Side-chain swaps in a minibinder against a Phytophthora Crinkler protein

The surface this binder covers lies on a Crinkler (CRN) family protein from Phytophthora, and it combines one face of a helix with neighboring strands and a loop. The binder is an 80-residue miniprotein that lays two helices across this patch. All structures and binding effects here are computed rather than measured, and they may be mistaken.

Target sequence, possibly a single domain of the protein: MSQAFFFLPFSQQEFDEALHHHDEKSGRTASELVCVGVYLGWNVYHGAVAPGKQWLSDQVRCIKRIDRSIDSLVGCLTSEEGEGKWPLTATARDIYVTAEIDTQTVQVLNENKLVLVRNIHGGVNARYLCLIERARLEVVEGKRRLKFYYVIGDSKANARGRKVESTGQDDVQWITDDGGYSLTLNEVNDSSVEVVFDSLASFESKEQARGHFIMFGHIVTRWDQLVMSSNLLTC

Starting binder: SDDDSPEMDWEKVQLFLSLFKEADDLIKASKSPDAPAWQRRLNNLAYLFWDYLYKKERRKAKRILRKYKAEIEFIKRELA

Here is the predicted structure of the unmutated complex.
């Protein structure tokens, strides 16, 4: 049993609102992205979103058309290796430290929606709630769209409860609105999918943002390598 | 060496993205039958670069950048 902390289970509505909030933030800033190149067939878009003062926001979007079926790509995402590479962190702090990172499932809303708490132990102890949704299905013009989320989020009930129940003794820094990741699989036809990786996060420094860009690039390239090596093995 | 800092990691990323664009432009403009092979070699170097950089094996990442640039120069000579 990990160290005790205040937590109220999310309602479905609270969960969906947190993810919708992330999508709204990501969508508003996407028009400001500029193409910085093409990498391994991925069109890479990058932009610094300046919230004005104490935080540097950074967004990266990578888009590629892959000649695999959508079901095959979902299989890569849910494989033991794929899950180990799909995204393990929501902040650049995970990149800089060899510190222990404890992950605990604190809620399972259904087979596709769960809430984790992650504790990053080190010189500065940090904690965040990670909302995960797998395979959110939409049908757009007769074609499937699957969305996956790994998003730092919160609820008003949890935020209030932490303040009210707080006895002022916890030396943990809660991270509550630091962005996250999404992956969208847009089915083009039975054997082709447009894949969109999207990352939006806030950072205390350019150094953190740059570390995050490198980590995100690694996630995308590892996923690409996994998918492309499967093709080379002649399925 | 100065290659052991996060600032130097970012410089490597910026350089590599520039080289990626240059390589992509060369391959897209090429009508050479060797273009698929060139693309495969460049892709392998790109996989290694990101892996080494993420793992903080910075000397190896720098070596990959040099190999990537050399491959671009080779392609330019083949297209001349």
């Amino acid at each position: 049993m990990s160290q005790a902390f205040f937590f109220l289970p999310f309602s479905q509505q609270e969960f969906d609102e947190a993810l919708h909030h992330h999508d709204e933030k990501s969508g508003r800033t996407a028009s400001e992205l500029v193409c910085v190149g093409v990498y391994l067939g991925w069109n890479v878009y990058h932009g610094a979103v300046a919230p004005g003062k104490q935080w540097l926001s950074d967004q990266v979007r990578c888009i590629k058309r892959i000649d695999r079926s959508i079901d095959s790509l979902v299989g890569c995402l849910t494989s033991e290796e794929g899950e180990g590479k799909w995204p393990l962190t929501a902040t650049a702090r995970d990149i800089y430290v060899t510190a222990e990172i404890d992950t605990q499932t604190v809620q399972v809303l259904n087979e596709n929606k769960l809430v984790l708490v992650r504790n990053i132990h080190g010189g500065v102890n940090a904690r965040y709630l990670c909302l995960i949704e797998r395979a959110r299905l939409e049908v757009v013009e007769g074609k499937r769209r699957l969305k996956f989320y790994y998003v730092i989020g919160d609820s008003k009930a949890n935020a209030r409860g932490r303040k009210v129940e707080s006895t002022g003794q916890d030396d943990v820094q809660w991270i509550t609105d630091d962005g996250g990741y999404s992956l969208t699989l847009n089915e083009v036809n039975d054997s082709s999918v447009e894949v969109v990786f999207d990352s939006l996060a806030s950072f205390e420094s350019k150094e953190q943002a740059r570390g995050h860009f490198i980590m995100f690039g690694h996630i995308v390239t590892r996923w690409d390598q996994l998918v492309m090596s499967s093709n080379l093995l002649t399925c | 060496s100065d290659d052991d800092s996060p600032e130097m990691d970012w410089e490597k990323v910026q350089l590599f993205l520039s080289l990626f664009k240059e390589a992509d432009d060369l391959i897209k403009a090429s009508k050479s039958p060797d273009a698929p092979a060139w693309q495969r070699r460049l892709n392998n170097l790109a996989y290694l670069f990101w892996d080494y950089l993420y793992k903080k094996e910075r000397r190896k990442a720098k070596r990959i950048l040099r190999k990537y640039k050399a491959e671009i120069e080779f392609i330019k000579r083949e297209l001349a």

At the outset, the binder's first helix sets Trp10 and Val13 against the target helix around Phe213, and Phe16 and Phe20 against the target's strand residue Tyr39. Its second helix runs from the target's loop residue Leu40 along that same target helix. Each variant makes one swap in the parent, meaning the best design so far, and is compared with it.

What happens with p.Ala46Glu, in the binder's second helix?

Result: The variant ranks far lower. Ala46 rests against the target's Leu40, whereas with glutamate the binder cannot be placed reliably. A longer, charged side chain is probably a poor neighbor for a leucine, which offers nothing to make up for the water the charge would lose.

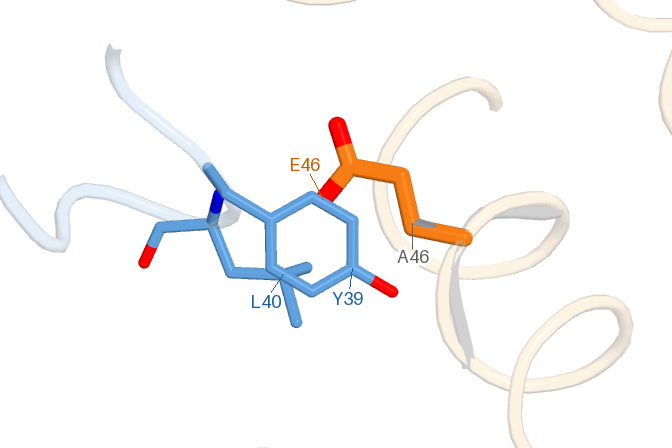
The p.Ala46Glu variant laid onto the parent's pose near target Tyr39 and Leu40, with the old side chain gray, the new one orange and target residues blue. Dashes in these pictures mark polar contacts in a single prediction; the text follows the consensus of the predictions, so the two can differ.

How does p.Asp51Tyr, further along that helix, compare?

Result: It comes out behind in the prediction. Asp51 only grazes the target's His218, and tyrosine leaves the binding arrangement uncertain. Losing the negative charge or adding a bulky ring could be responsible.

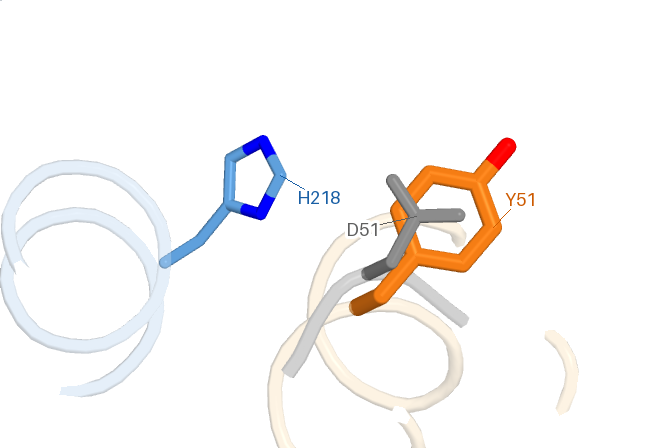
The p.Asp51Tyr swap beside target His218.

What about exchanging one aromatic for another, with p.Trp50Phe?

Result: Predicted affinity decreases sharply. Trp50 spans the site, touching the target's Tyr39 on the strand and Phe213, Ile214, Gly217 and Thr221 on the helix. Glycine has no side chain, so it leaves room for a broad ring to lie close. Phenylalanine yields no dependable model of the complex, presumably because its smaller ring cannot fill that space.

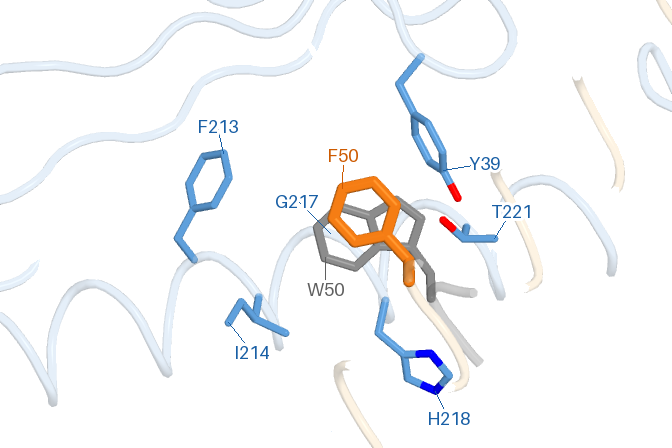
The p.Trp50Phe swap among target Tyr39, Phe213, Ile214, Gly217, His218 and Thr221.

What does p.Pro6Asn do at the start of the first helix?

Result: The ranking is essentially unchanged, and the parent keeps proline. Pro6 has no lasting contact with the target, and asparagine merely brushes the target's Glu207. Such a glancing touch at the rim seems to count for little.

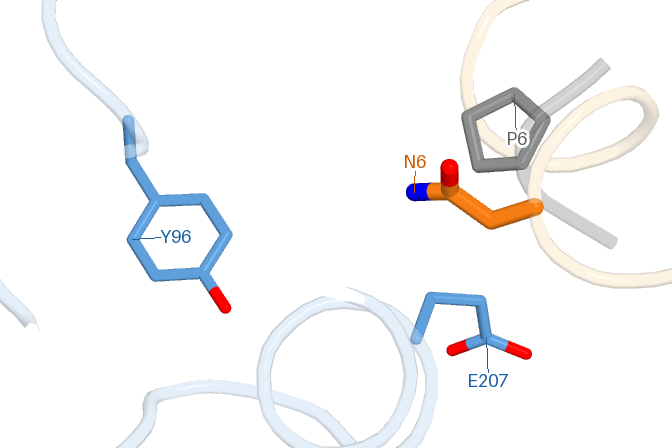
The p.Pro6Asn swap with target Tyr96 and Glu207.

How does p.Tyr47Trp fare in the second helix?

Result: This swap is computed to be highly unfavorable. Tyr47 lies against the target's Leu40, Thr221, Asp224 and Gln225, and it forms a hydrogen bond with Asp224. With tryptophan, no trustworthy placement emerges. The wider ring lacks a hydroxyl and probably cannot reproduce both the fit and the bond.

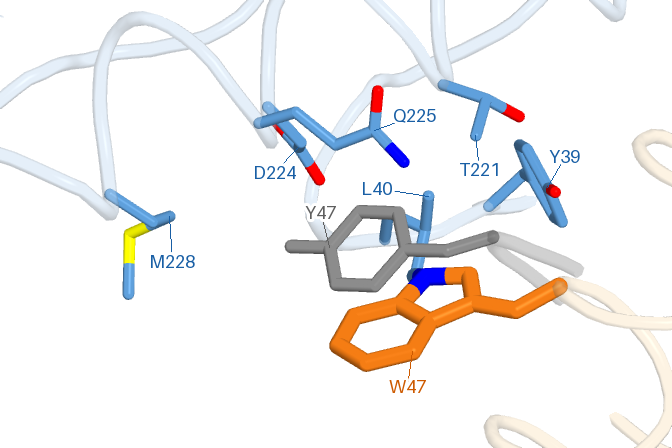
The p.Tyr47Trp swap near target Leu40, Thr221, Asp224 and Gln225.

And p.Asp51Glu, which lengthens an acidic side chain by one carbon?

Result: The variant ranks higher and becomes the parent. Where aspartate hardly reaches the target's His218, glutamate settles against it. Set beside the tyrosine variant, this suggests that extra reach helps when the side chain stays flexible and acidic, although the model does not establish a salt bridge.

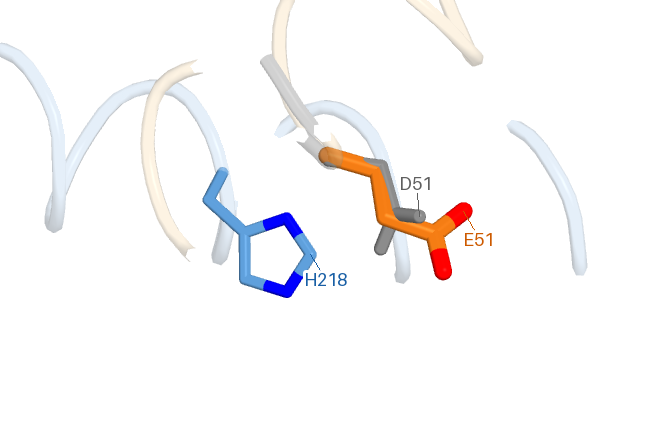
The p.Asp51Glu swap next to target His218.

With Glu51 in place, what follows from p.Leu17Lys in the first helix?

Result: The prediction puts it far behind. Leu17 leans on the ring of the target's Tyr39, and with lysine the model no longer settles on a binding mode. The likely cost is a charge introduced where a nonpolar side chain covers a nonpolar surface.

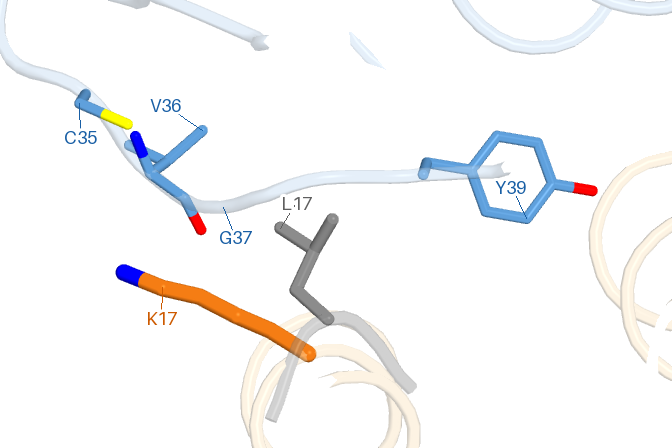
The p.Leu17Lys swap near target Cys35, Val36, Gly37 and Tyr39.

What if the side chain at 47 is cut back to a methyl group, with p.Tyr47Ala?

Result: Predicted affinity decreases. Alanine keeps only faint contact with the target's Leu40 and Thr221, giving up Gln225 and the hydrogen bond to Asp224. The binder also shifts, so that its Ala46 leaves target Leu40 while its Leu17 meets target Phe213. Tyrosine appears to help set the position of the whole binder.

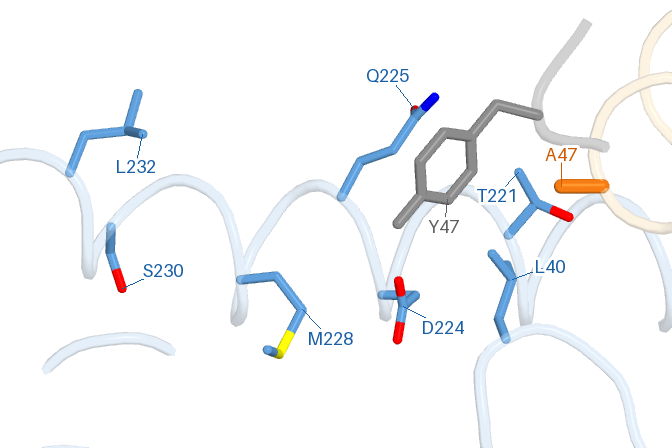
The p.Tyr47Ala swap near target Leu40, Thr221, Asp224 and Gln225.

Where does p.Leu53Phe, in the second helix, rank?

Result: It ranks much lower. Leu53 meets the target's Ile214, one aliphatic side chain against another. Phenylalanine is also hydrophobic, yet it leaves the complex poorly defined, perhaps because a rigid, flat ring does not fit the space.

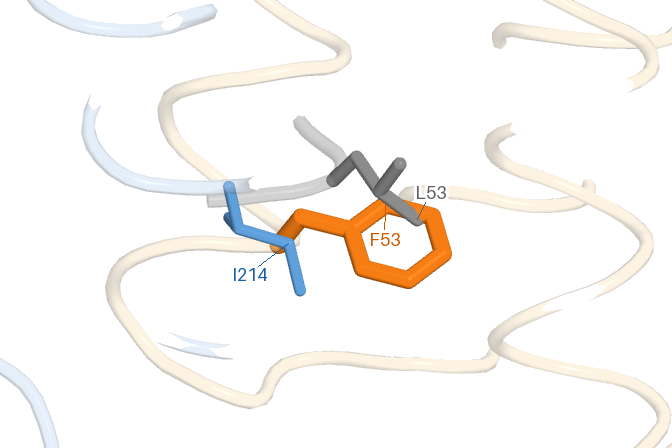
The p.Leu53Phe swap beside target Ile214.

How does a polar amide do at 47, in p.Tyr47Gln?

Result: The variant comes out well behind in the prediction. Glutamine can donate hydrogen bonds, but it is shorter than tyrosine and has no ring to lay against the target's Leu40 and Thr221. No convincing placement is found, which suggests that polarity alone is insufficient here.

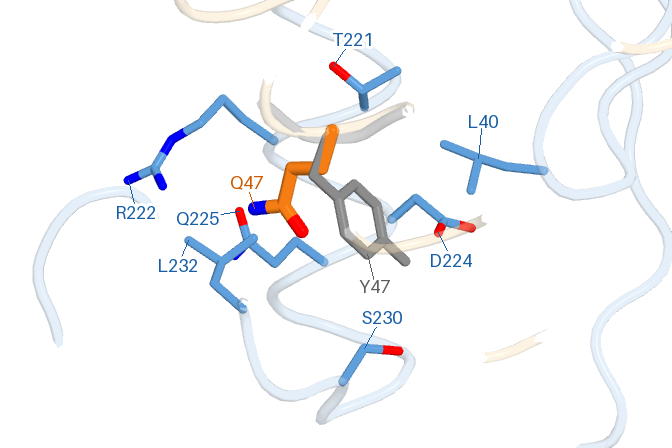
The p.Tyr47Gln variant laid onto the parent's pose near target Leu40, Thr221, Asp224 and Gln225.

What is the effect of p.Lys21Val, in the first helix?

Result: It is computed to be strongly unfavorable. Lys21 makes no persistent contact with the target, yet with valine the binder's position becomes uncertain. The contacts do not explain this. Valine's poor helix-forming tendency is one possibility, and the loss of a surface charge is another.

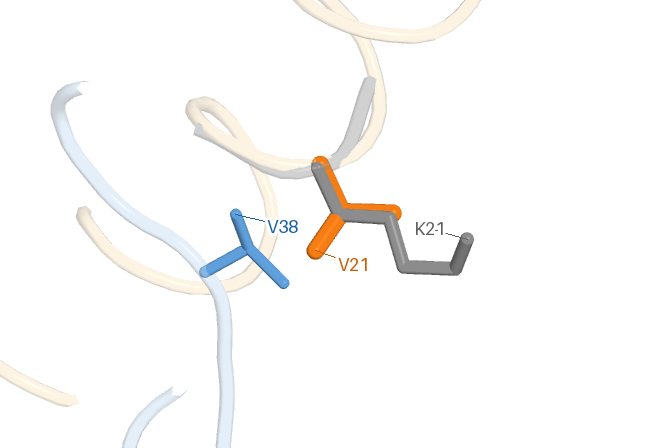
The p.Lys21Val variant laid onto the parent's pose near target Val38.

What comes of p.Leu53Asn, a change from nonpolar to polar?

Result: Predicted affinity decreases steeply. Leucine's contact with the target's Ile214 gives way to a complex that cannot be modelled with confidence. Isoleucine's side chain offers an amide no hydrogen-bond partner, so asparagine is plausibly both too polar and too short.

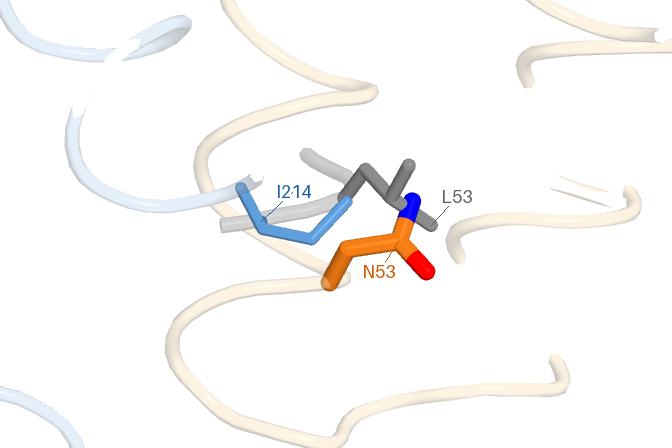
The p.Leu53Asn swap beside target Ile214.

One residue along, how does p.Tyr54Leu compare?

Result: This variant ranks far below the parent. Tyr54 lies across the target's Met215 and His218, both of which make good partners for an aromatic ring. With leucine the docking is unresolved, suggesting that a shorter aliphatic group cannot replace the ring's reach and flat face.

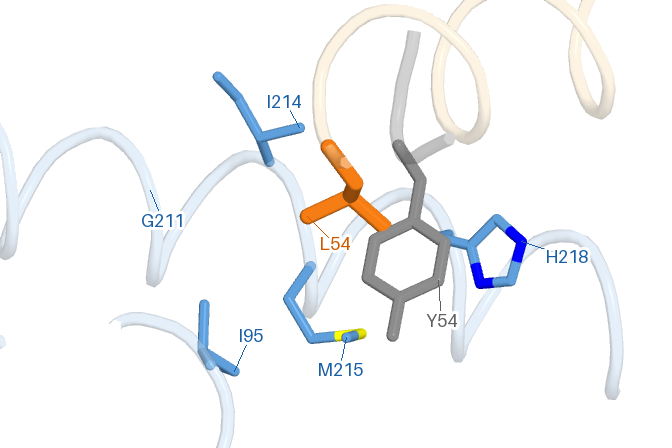
The p.Tyr54Leu swap near target Ile214, Met215 and His218.

What about a flexible, nonpolar side chain at 47, with p.Tyr47Met?

Result: The swap is computed to be very unfavorable. Methionine cannot stand in for tyrosine's hydroxyl at the target's Asp224, and no reliable arrangement appears. Since tryptophan, alanine and glutamine also trail, the site seems to favor ring and hydroxyl together. Why alanine costs less than the others is unclear from the contacts.

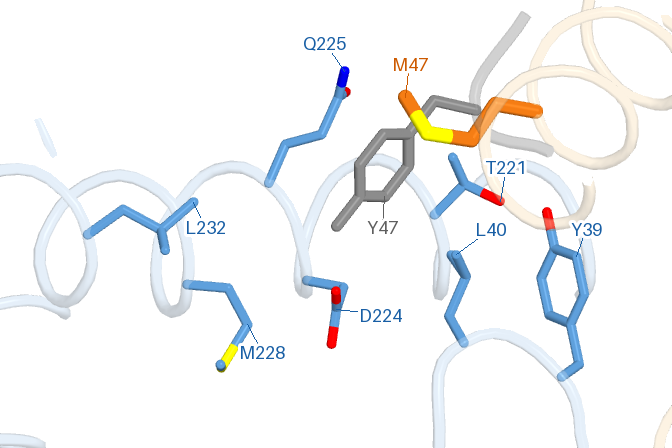
The p.Tyr47Met swap near target Leu40, Thr221, Asp224 and Gln225.

And the same side chain at 53, with p.Leu53Met?

Result: Predicted affinity increases, and Met53 joins Glu51 in the parent. Methionine touches the target's Ile214 just as leucine does, so no new partner accounts for the gain. Its unbranched, nonpolar chain may adapt to this spot in a way that neither rigid phenylalanine nor polar asparagine can.

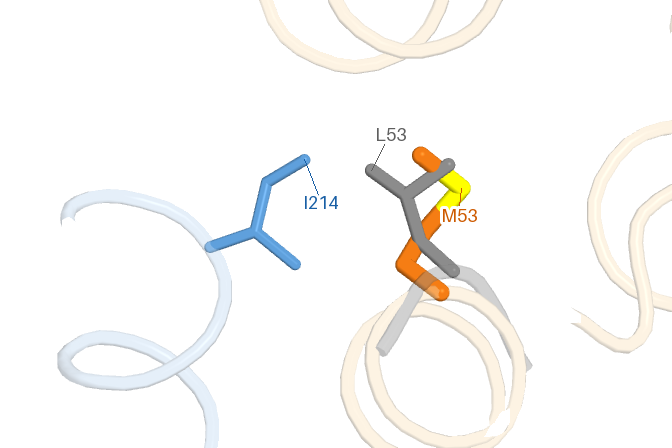
The p.Leu53Met swap beside target Ile214.

Back in the first helix, what does p.Phe20Trp bring?

Result: It falls behind in the prediction. Phe20 sits on the target's Tyr39. Tryptophan keeps that contact, adds Val38 and forms a hydrogen bond to the Val38 backbone, so the contacts alone do not account for the loss. The larger ring may be awkward to accommodate at the strand's edge.

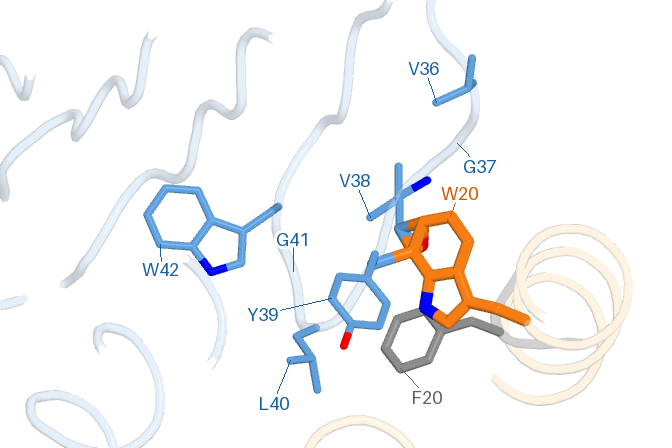
The p.Phe20Trp swap near target Val38, Tyr39 and Leu40.

How does p.Leu17Phe fare, one helical turn away?

Result: The swap is computed to be favorable and is carried forward. In this parent, Leu17 touches the target's Tyr39 and Phe213. Phenylalanine retains both and extends to Gly37, Val38 and Val44, while the binder's Phe16 regains contact with target Tyr39. A ring seems to fill this hydrophobic hollow more fully, consistent with lysine's poor showing there.

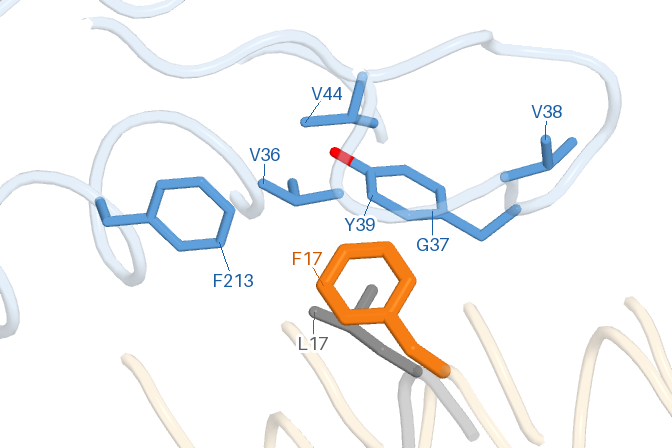
The p.Leu17Phe swap among target Val36, Gly37, Val38, Tyr39, Val44 and Phe213.

With Phe17 installed, what happens on making p.Phe20Ala?

Result: The variant comes out ahead in the prediction and becomes the parent. Phe20 had been lying against the target's Val38, Tyr39 and Leu40, whereas alanine just skims Val38 and Tyr39. The binder's Phe17 also loses touch with target Val38. Lost contacts do not explain a gain, but relief of crowding or alanine's liking for helices might. Either would fit the tryptophan result, though alanine is tested only alongside Phe17.

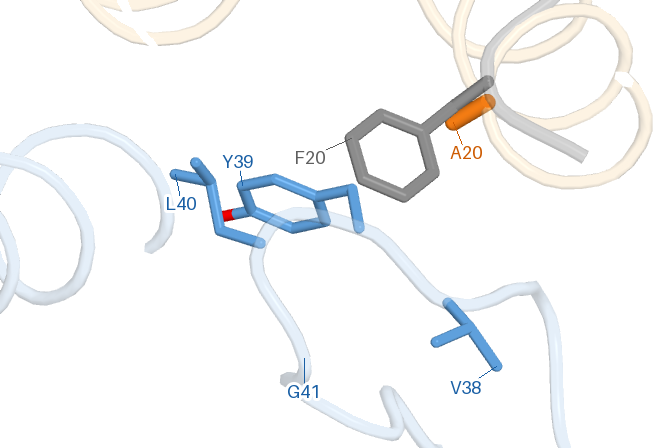
The p.Phe20Ala swap near target Val38, Tyr39, Leu40 and Gly41.

The best design overall is therefore p.Leu17Phe/p.Phe20Ala/p.Asp51Glu/p.Leu53Met. It ranks far higher than the starting binder, and its interface is predicted with confidence.

Final binder: SDDDSPEMDWEKVQLFFSLAKEADDLIKASKSPDAPAWQRRLNNLAYLFWEYMYKKERRKAKRILRKYKAEIEFIKRELA

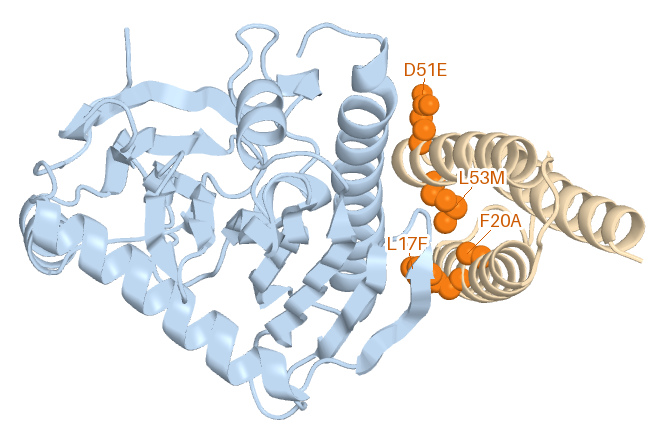
The final complex, with the target pale blue, the binder pale orange and the side chains that differ from the start shown as orange spheres.

What, then, does this target want from a binder? The predictions favor a set of well-matched aromatic side chains. On the binder's second helix, Trp50 bridges the target's Tyr39 and the helix around Gly217, Tyr47 joins packing on Leu40 and Thr221 to a hydrogen bond with Asp224, and Tyr54 covers Met215 and His218. On its first helix, Phe17 fills the space between the target's strands and Phe213. The binder's Trp10, Val13, Phe16 and Asn43 also line the interface, but no variant tests them.

Around these rings, the predictions favor a flexible, nonpolar methionine at binder position 53 against target Ile214, a glutamate at 51 long enough to reach target His218, and small alanines at 46 and, given Phe17, at 20. They disfavor charge at 17 and 46, large rings at 20, 51 and 53, a polar amide at 53, valine in place of Lys21, and every replacement tried at 47, 50 and 54. On this surface, a side chain's shape and chemistry appear to matter more than how many residues it touches.